Student: What is the target, and where does the binder sit?

Tutor: It is a PadR-family transcription regulator from Bacillota, possibly just one domain of it. The site spans helices and neighboring strands, mixing basic side chains with exposed aromatic ones. The structures and binding outcomes we discuss are all computed, not measured.

Student: The target sequence is: MEIDKEVLRGYIDPIILSILAKADSYGYDIARQAKKSSNETFELKEGTLYVAFKRLEKNGYVVSYWQDGQAARRKYYHLTEKGAAFLQHKKQEWQFIKDLMDGFYKGDE

The starting minibinder, our first template, is: SLADRLSSILGRLGYRMDDAAFAGDPEAERIKVDLDVLLFEFMAVEDDDSLTPEQKERRYRAIRRKLRERFPGEVQ

Folding the sequences together gives this model.
């Protein structure tokens, strides 16, 4: 299934924040988790991730730090309290939209 | 799309410069400053709902021009 890129753009930040809400992580691992959680149907490309990280940092939703990885130090991201509040709002927004559209779409069955 | 290509270039350069700056390369820190200016211009265009698709495309072409000028060989 292929999703309109413009629609998908609106979900990138909440997806990243949801992954970080579970644990701090770094770019490669975040991309890996996003692909796994979508059953291999969704891929966060390197460029998309980098731009999203800069946006999320600018808005105060994440902070970054360097930490030793298995082979080398990696740039990790941590969800801030402001980011967690934003994520919670996006979850509530999604639930409202889902409930609304389920009502209309079930009427077509 | 040009927006997809620009985000790919910005990301590739960004990760490369982050790694070099962490390794202590002072040239990478200077390059990151220039790169961040272009990255923030790109984000401003993406986030501006007042622009038509045609207006956004013109803004992306301007960003591509600046990228070509500052990072020759990284942009077509």
């Amino acid at each position: 299934m292929e999703i309109d890129k413009e629609v998908l753009r609106g979900y990138i930040d909440p997806i990243i924040l949801s992954i970080l809400a579970k644990a701090d992580s770094y770019g490669y691992d975040i991309a890996r988790q996003a692909k796994k959680s979508s059953n291999e149907t969704f891929e966060l490309k390197e460029g998309t991730l980098y731009v999203a990280f800069k946006r999320l940092e600018k808005n105060g939703y994440v902070v970054s730090y360097w930490q030793d990885g298995q082979a080398a130090r990696r740039k990790y991201y941590h969800l801030t309290e402001k980011g967690a509040a934003f994520l919670q709002h996006k979850k509530q927004e999604w639930q409202f939209i889902k409930d609304l559209m389920d009502g209309f779409y079930k009427g077509d069955e | 799309s040009l927006a997809d290509r620009l985000s790919s270039i910005l990301g590739r350069l960004g990760y490369r410069m982050d790694d070099a700056a962490f390794a202590g390369d002072p040239e990478a820190e200077r390059i990151k400053v220039d790169l961040d200016v272009l990255l923030f211009e790109f984000m401003a265009v993406e986030d501006d709902d007042s622009l038509t698709p045609e207006q956004k495309e013109r803004r992306y072409r301007a960003i591509r021009r600046k990228l070509r000028e500052r990072f020759p060989g990284e942009v077509q």

What does Tyr15Arg+Met43Leu do? Binder Tyr15 lies against target Glu46 and Tyr50, and Met43 against target Val51 and Arg55.

Tutor: Predicted binding is much weaker. Arg15 forms a salt bridge with target Glu46 but leaves Tyr50, while Leu43 keeps only Arg55. The new charge pair probably cannot repay the lost nonpolar contact.

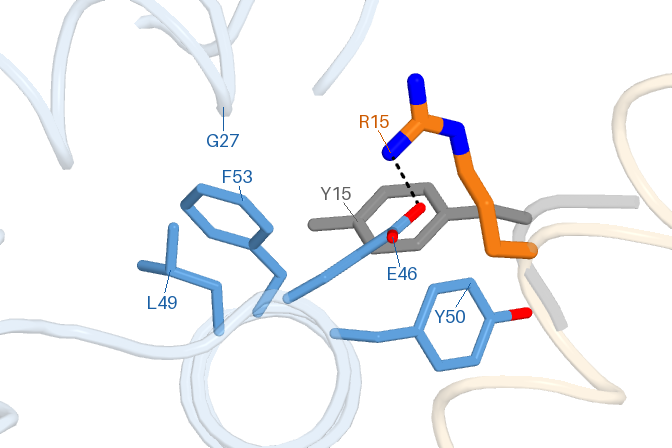
Tyr15Arg near target Glu46 and Tyr50, with the old side chain gray, the new one orange and target residues blue. In every panel, a dashed line is a polar contact in that particular model; the text follows the consensus of the predictions, so the two can differ.

Student: And Tyr15Phe+Asp18Asn+Phe22Gln+Phe42Met? Besides Tyr15's contacts, Asp18 engages target Tyr50 and Lys75, Phe22 meets target Trp66 and Arg73, and Phe42 touches target Val51.

Tutor: The calculation strongly disfavors it and finds no reliable placement for the binder. Removing a hydroxyl, a charge and aromatic rings together may strip away too much.

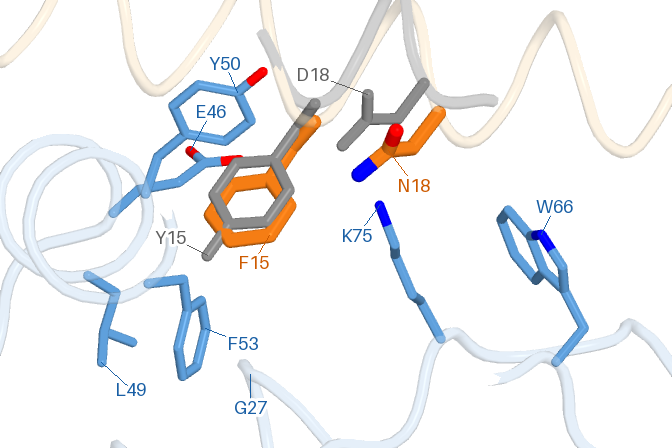
Tyr15Phe and Asp18Asn near target Glu46, Tyr50 and Lys75.

Student: What about Asp4Asn+Arg12Ile+Leu39Tyr+Phe42Tyr? Asp4 pairs with target Lys5, Arg12 has no lasting contact, Leu39 rests against target Tyr50 and Lys54, and Phe42 against Val51.

Tutor: This is predicted to destabilize the complex greatly, leaving its geometry uncertain. Losing a salt bridge could contribute, as could crowding from the tyrosines.

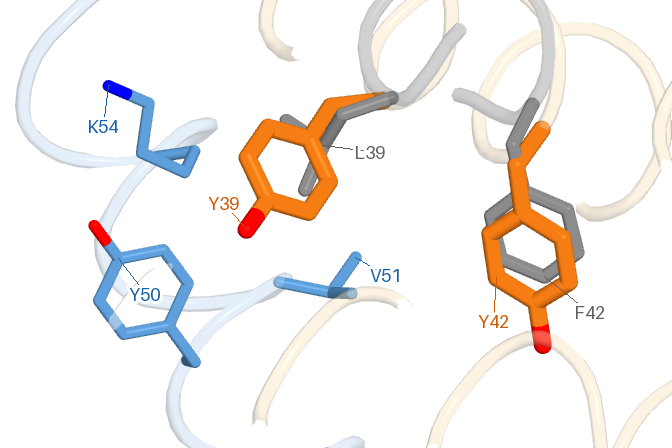
Leu39Tyr and Phe42Tyr beside target Tyr50, Val51 and Lys54.

Student: Next is Ser7Thr+Arg12Ser, in the first helix. Ser7 only grazes target Gly47, Thr48 and Val51, and Arg12 has no regular partner.

Tutor: Predicted binding is stronger, and this variant becomes the template. Thr7 settles against target Gly47, while Ser12 stays free and binder Phe42 loses Val51. Binder Lys56 also no longer sits near the like-charged target Arg9. Threonine's methyl may fill the space over glycine, and dropping an arginine may suit a basic site.

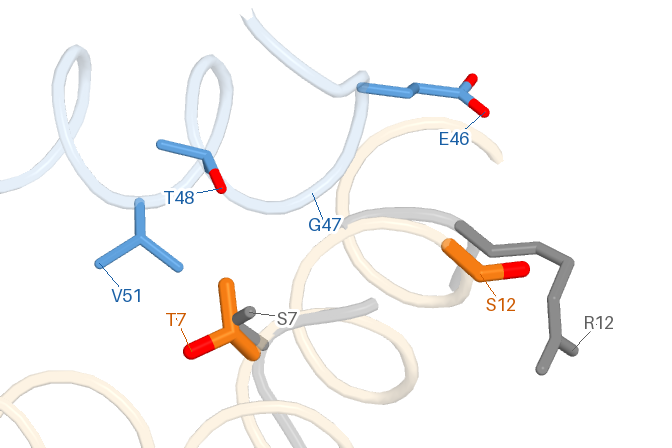
Ser7Thr and Arg12Ser with target Gly47, Thr48 and Val51.

Student: How does Asp4Leu+Phe22Leu+Leu39Ser+Glu46Lys fare? The first three positions contact target Lys5, Trp66 and Arg73, and Tyr50 and Lys54, respectively. The binder's own Glu46 skims target Arg9 and Arg55.

Tutor: It is expected to reduce affinity sharply, and no dependable arrangement emerges. Plausibly, smaller side chains give up packing while the new lysine faces repulsion from the arginines.

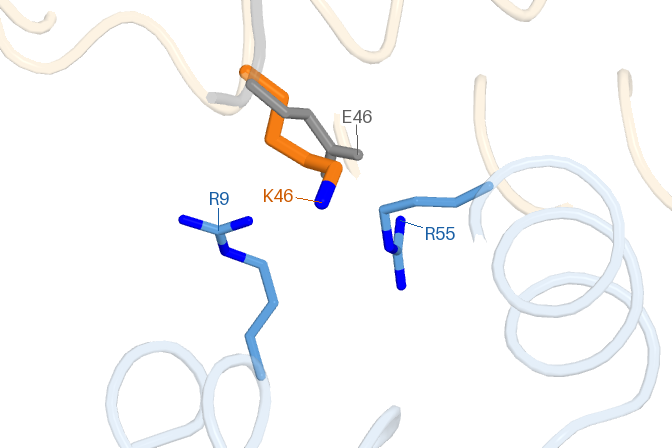
Binder Glu46Lys near target Arg9 and Arg55, with the variant overlaid on the earlier design's pose.

Student: Take Leu10Lys+Leu39Phe. Leu10 just brushes target Tyr50, while Leu39 sits against Tyr50 and Lys54.

Tutor: The pair is heavily disfavored by the calculation, with no clear docking position. Lysine puts a charge where a nonpolar residue sat, and phenylalanine may fit leucine's space poorly.

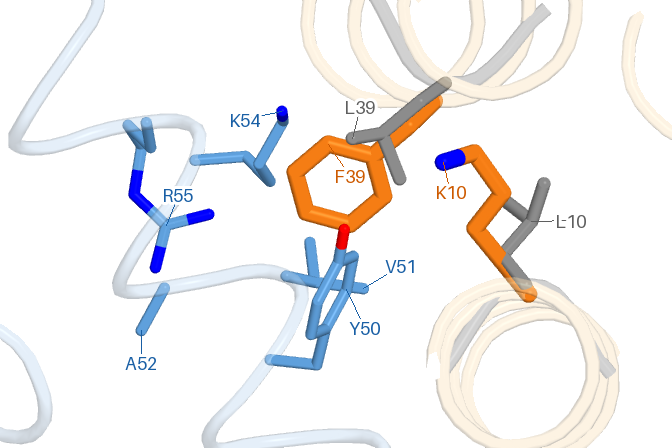
Leu39Phe and Leu10Lys near target Tyr50 and Lys54, with the variant overlaid on the earlier design's pose.

Student: What happens with Gly14Arg+Glu46Ala? Gly14 makes a backbone hydrogen bond to target Tyr50, and binder Glu46 lies at the fringe of target Arg9 and Arg55.

Tutor: Predicted binding falls steeply, and the binder cannot be placed with confidence. Glycine may let Tyr50 approach the backbone in a way arginine blocks. Both edits also make the binder more positive.

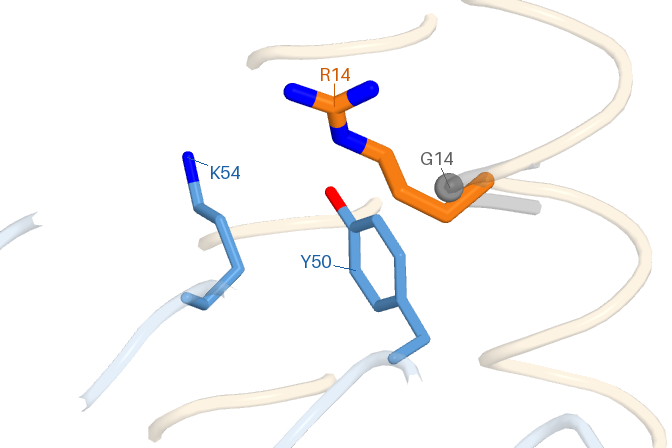
Gly14Arg beside target Tyr50 and Lys54.

Student: And Asp4Ser+Tyr15Leu? Asp4 has its salt bridge to target Lys5, and Tyr15 lies along target Glu46 and Tyr50.

Tutor: A large destabilization is predicted. Ser4 finds no steady partner, although Leu15 keeps tyrosine's neighbors. Binder Thr7 shifts from target Gly47 to Val51, and Phe40 loses a contact with target Lys54. The missing charge pair or the smaller residue at 15 could be responsible.

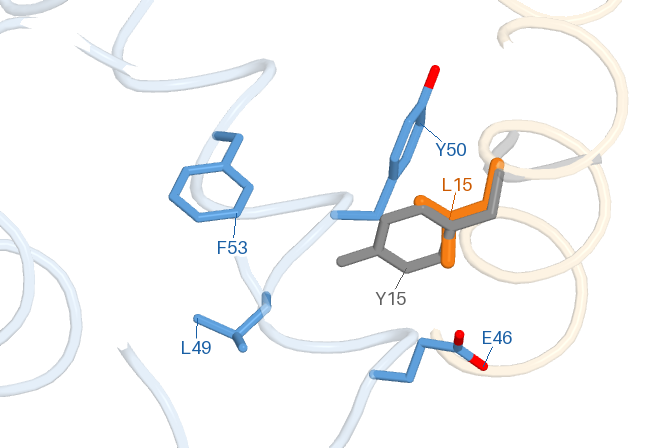
Tyr15Leu with target Glu46 and Tyr50.

Student: What of Asp18Asn+Phe22Tyr? In this template, Asp18 hydrogen-bonds to target Tyr50, touches Trp66 and pairs with Lys75. Phe22 lies against target Trp66 and Arg73.

Tutor: The calculation disfavors it by a wide margin. Asn18 retains only Trp66, Tyr22 only Arg73, and binder Gly14 loses its bond to Tyr50. A neutral amide cannot form the salt bridge, which may loosen this whole network, though the tyrosine could share the blame.

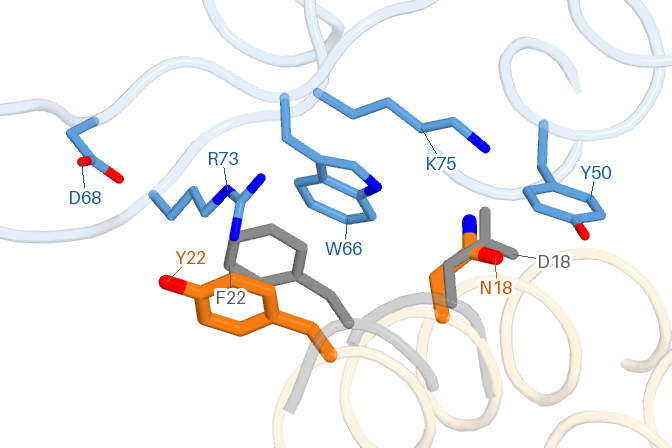
Asp18Asn and Phe22Tyr among target Tyr50, Trp66, Arg73 and Lys75.

Student: Consider Gly11Arg+Phe22Asp+Phe40Gln+Glu46Ala. Gly11 is marginally in touch with target Gly47 and Tyr50, as binder Glu46 is with Arg9 and Arg55. Phe22 covers target Trp66 and Arg73, and Phe40 meets target Lys54 and Lys58.

Tutor: Affinity is expected to drop greatly, and the binding mode is unresolved. Arginine may crowd position 11, and aspartate offers Trp66 little surface, but no edit can be singled out.

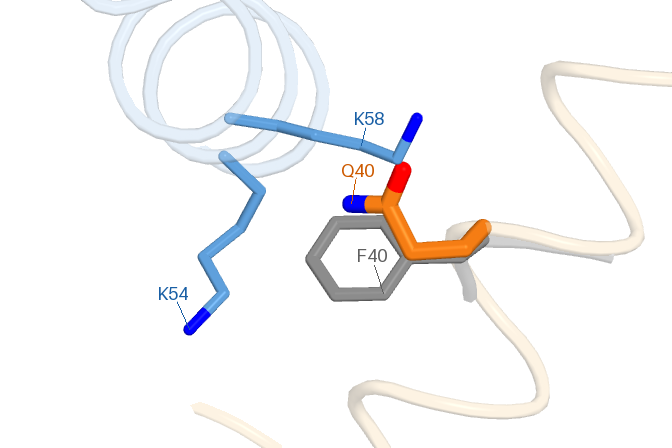
Phe40Gln near target Lys54 and Lys58, with the variant overlaid on the earlier design's pose.

Student: How about Asp19Glu+Phe22His+Phe40Gln+Met43Ile? Asp19 hardly reaches target Trp66. Phe22 contacts Trp66 and Arg73, Phe40 the target's Lys54 and Lys58, and Met43 its Val51 and Arg55.

Tutor: This is predicted to stabilize the complex, and it becomes the template. Glu19 now lies against Trp66, and His22 keeps the ring's partners while hydrogen-bonding to target Asp68. Ile43 adds Lys54, binder Phe42 regains Val51, and Gln40 only skirts Lys58. Longer reach, a polar ring and branched packing may each help, but the credit is shared.

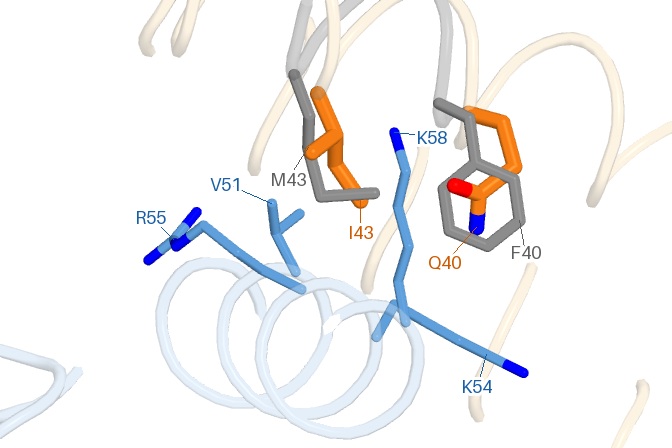
Met43Ile and Phe40Gln with target Val51, Lys54, Arg55 and Lys58.

Student: What does Leu10Lys+Ile43Leu give? Leu10 is at the edge of target Tyr50, and Ile43 nestles among target Val51, Lys54 and Arg55.

Tutor: Predicted binding is far weaker, without a trustworthy pose. Each substitution also appears in an earlier disfavored variant, so either the charge at 10 or leucine's shape at 43 may be at fault.

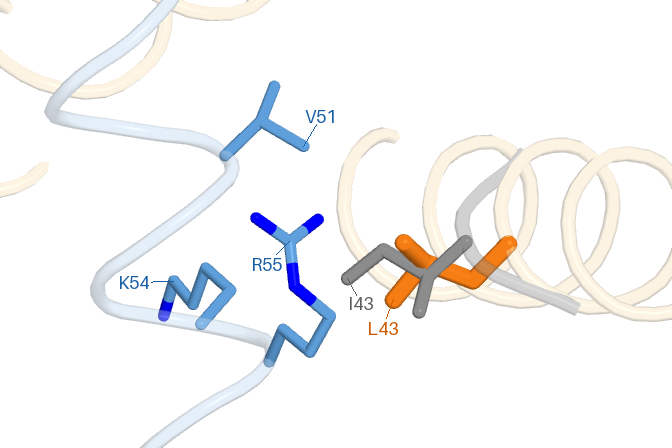
Ile43Leu beside target Val51, Lys54 and Arg55.

Student: And Glu19Gly+Phe42Met? Glu19 leans on target Trp66, and Phe42 on target Val51.

Tutor: It is expected to reduce affinity. Gly19 scarcely contacts Trp66, while Met42 keeps Val51 and binder Gln40 gains a hydrogen bond to target Lys58. Glycine removes packing surface and tends to loosen helices, which may explain the decline.

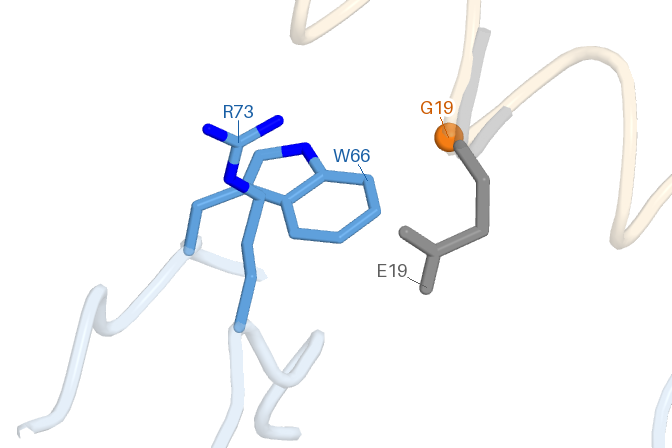
Glu19Gly near target Trp66 and Arg73.

Student: What about Thr7Asn+His22Met? Thr7 sits against target Gly47, and His22 touches target Trp66 and Arg73 while bonding to Asp68.

Tutor: The calculation disfavors it. Asn7 moves to Val51, and Met22 keeps the packing but not the hydrogen bond. Binder Asp18 loses Trp66 and Lys75, and Ile43 loses Val51. These losses seem to outweigh new contacts from binder Tyr15 to target Glu46 and from Leu39 to Val51.

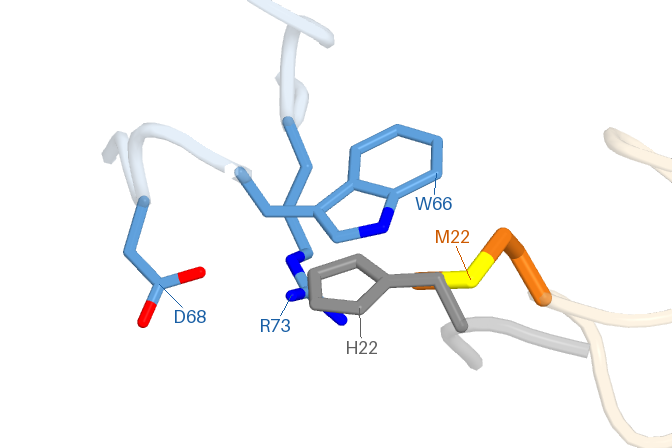
His22Met with target Trp66, Asp68 and Arg73.

Student: Then there is Asp18Glu+Asp36Phe+Leu39Tyr+Glu46Gln. Asp18 engages target Tyr50, Trp66 and Lys75, and Leu39 touches Tyr50 and Lys54. Asp36 pairs with Lys54, and binder Glu46 now pairs with target Arg9.

Tutor: The complex is predicted to be strongly destabilized. Glu18 keeps its partners and adds a salt bridge to Lys54, and Tyr39 keeps leucine's neighbors. However, Phe36 and Gln46 give up their salt bridges, and binder Gly14 and His22 lose their hydrogen bonds. Bulkier side chains may be displacing the binder.

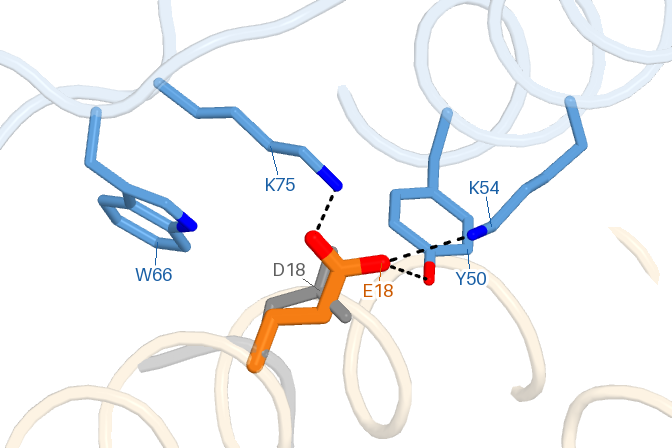
Asp18Glu among target Tyr50, Lys54, Trp66 and Lys75.

Student: How does Ala20Leu+Glu46Gln do? Ala20 has no stable target contact, and binder Glu46 has that salt bridge to target Arg9.

Tutor: Predicted binding is essentially unchanged, so the template stays. Leu20 remains unengaged, Gln46 makes a backbone hydrogen bond with Arg9, and binder His22 loses its bond to target Asp68. This suggests that neither that bond nor the salt bridge is essential.

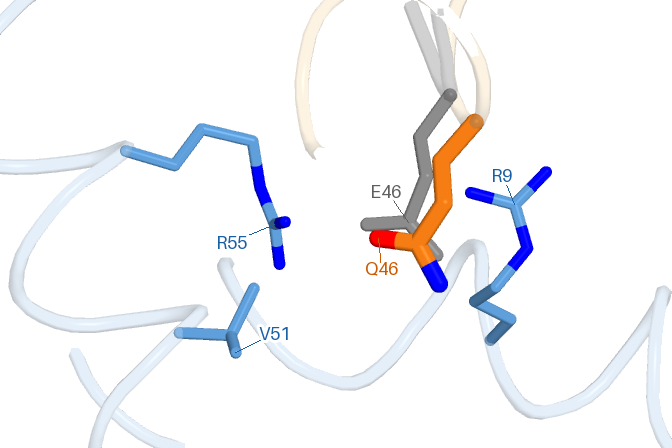
Binder Glu46Gln near target Arg9, Val51 and Arg55.

Student: And Gly14Lys+Phe42Leu? Gly14's backbone bonds to target Tyr50, and Phe42 contacts target Val51.

Tutor: A large loss of affinity is expected, and the binder has no well-defined position. As with arginine, a long basic side chain at 14 may obstruct Tyr50, though neither edit is tested alone.

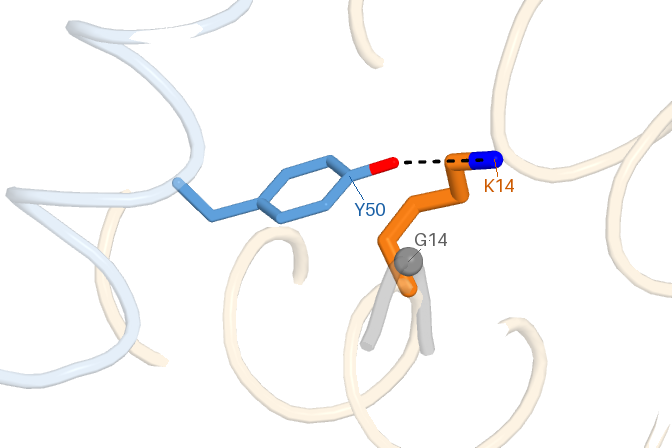
Gly14Lys beside target Tyr50.

Student: Which design is best overall?

Tutor: The one carrying Ser7Thr+Arg12Ser+Asp19Glu+Phe22His+Phe40Gln+Met43Ile. Its predicted binding is far stronger than the starting design's, and its interface is modelled with confidence.

Its sequence is: SLADRLTSILGSLGYRMDEAAHAGDPEAERIKVDLDVLLQEFIAVEDDDSLTPEQKERRYRAIRRKLRERFPGEVQ

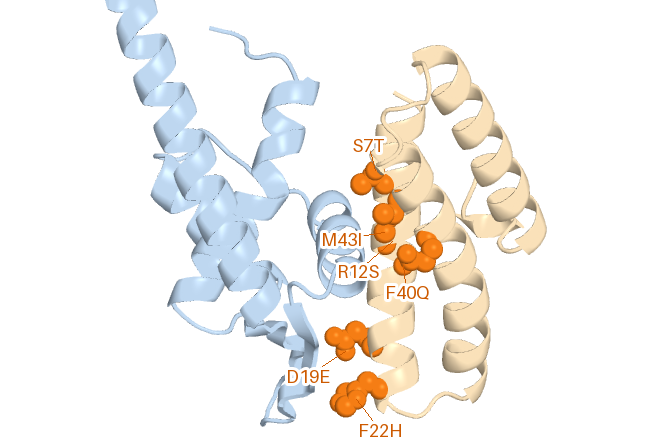
The final complex, with the target pale blue, the binder pale orange and side chains that differ from the start as orange spheres.

Student: So what does this target want from a binder?

Tutor: The predictions favor a close fit around target Tyr50, with glycine at binder position 14, tyrosine at 15, aspartate at 18 and leucine at 39. They favor acids facing the target's lysines: Asp4 at Lys5, Asp18 at Lys75 and Asp36 at Lys54. Target Trp66 appears suited by Glu19's reach and His22's ring, Gly47 by the compact Thr7, and Val51 by the nonpolar Phe42 and Ile43. Binder positions 20, 40 and 46 look more forgiving, accepting leucine, glutamine and glutamine, respectively.

The calculation disfavors variants with basic residues at binder positions 10, 11, 14, 15 or 46, aromatic rings at 39, leucine at 43, or no acid at 4 or 18. Since every variant combines edits, these preferences are inferences about each position.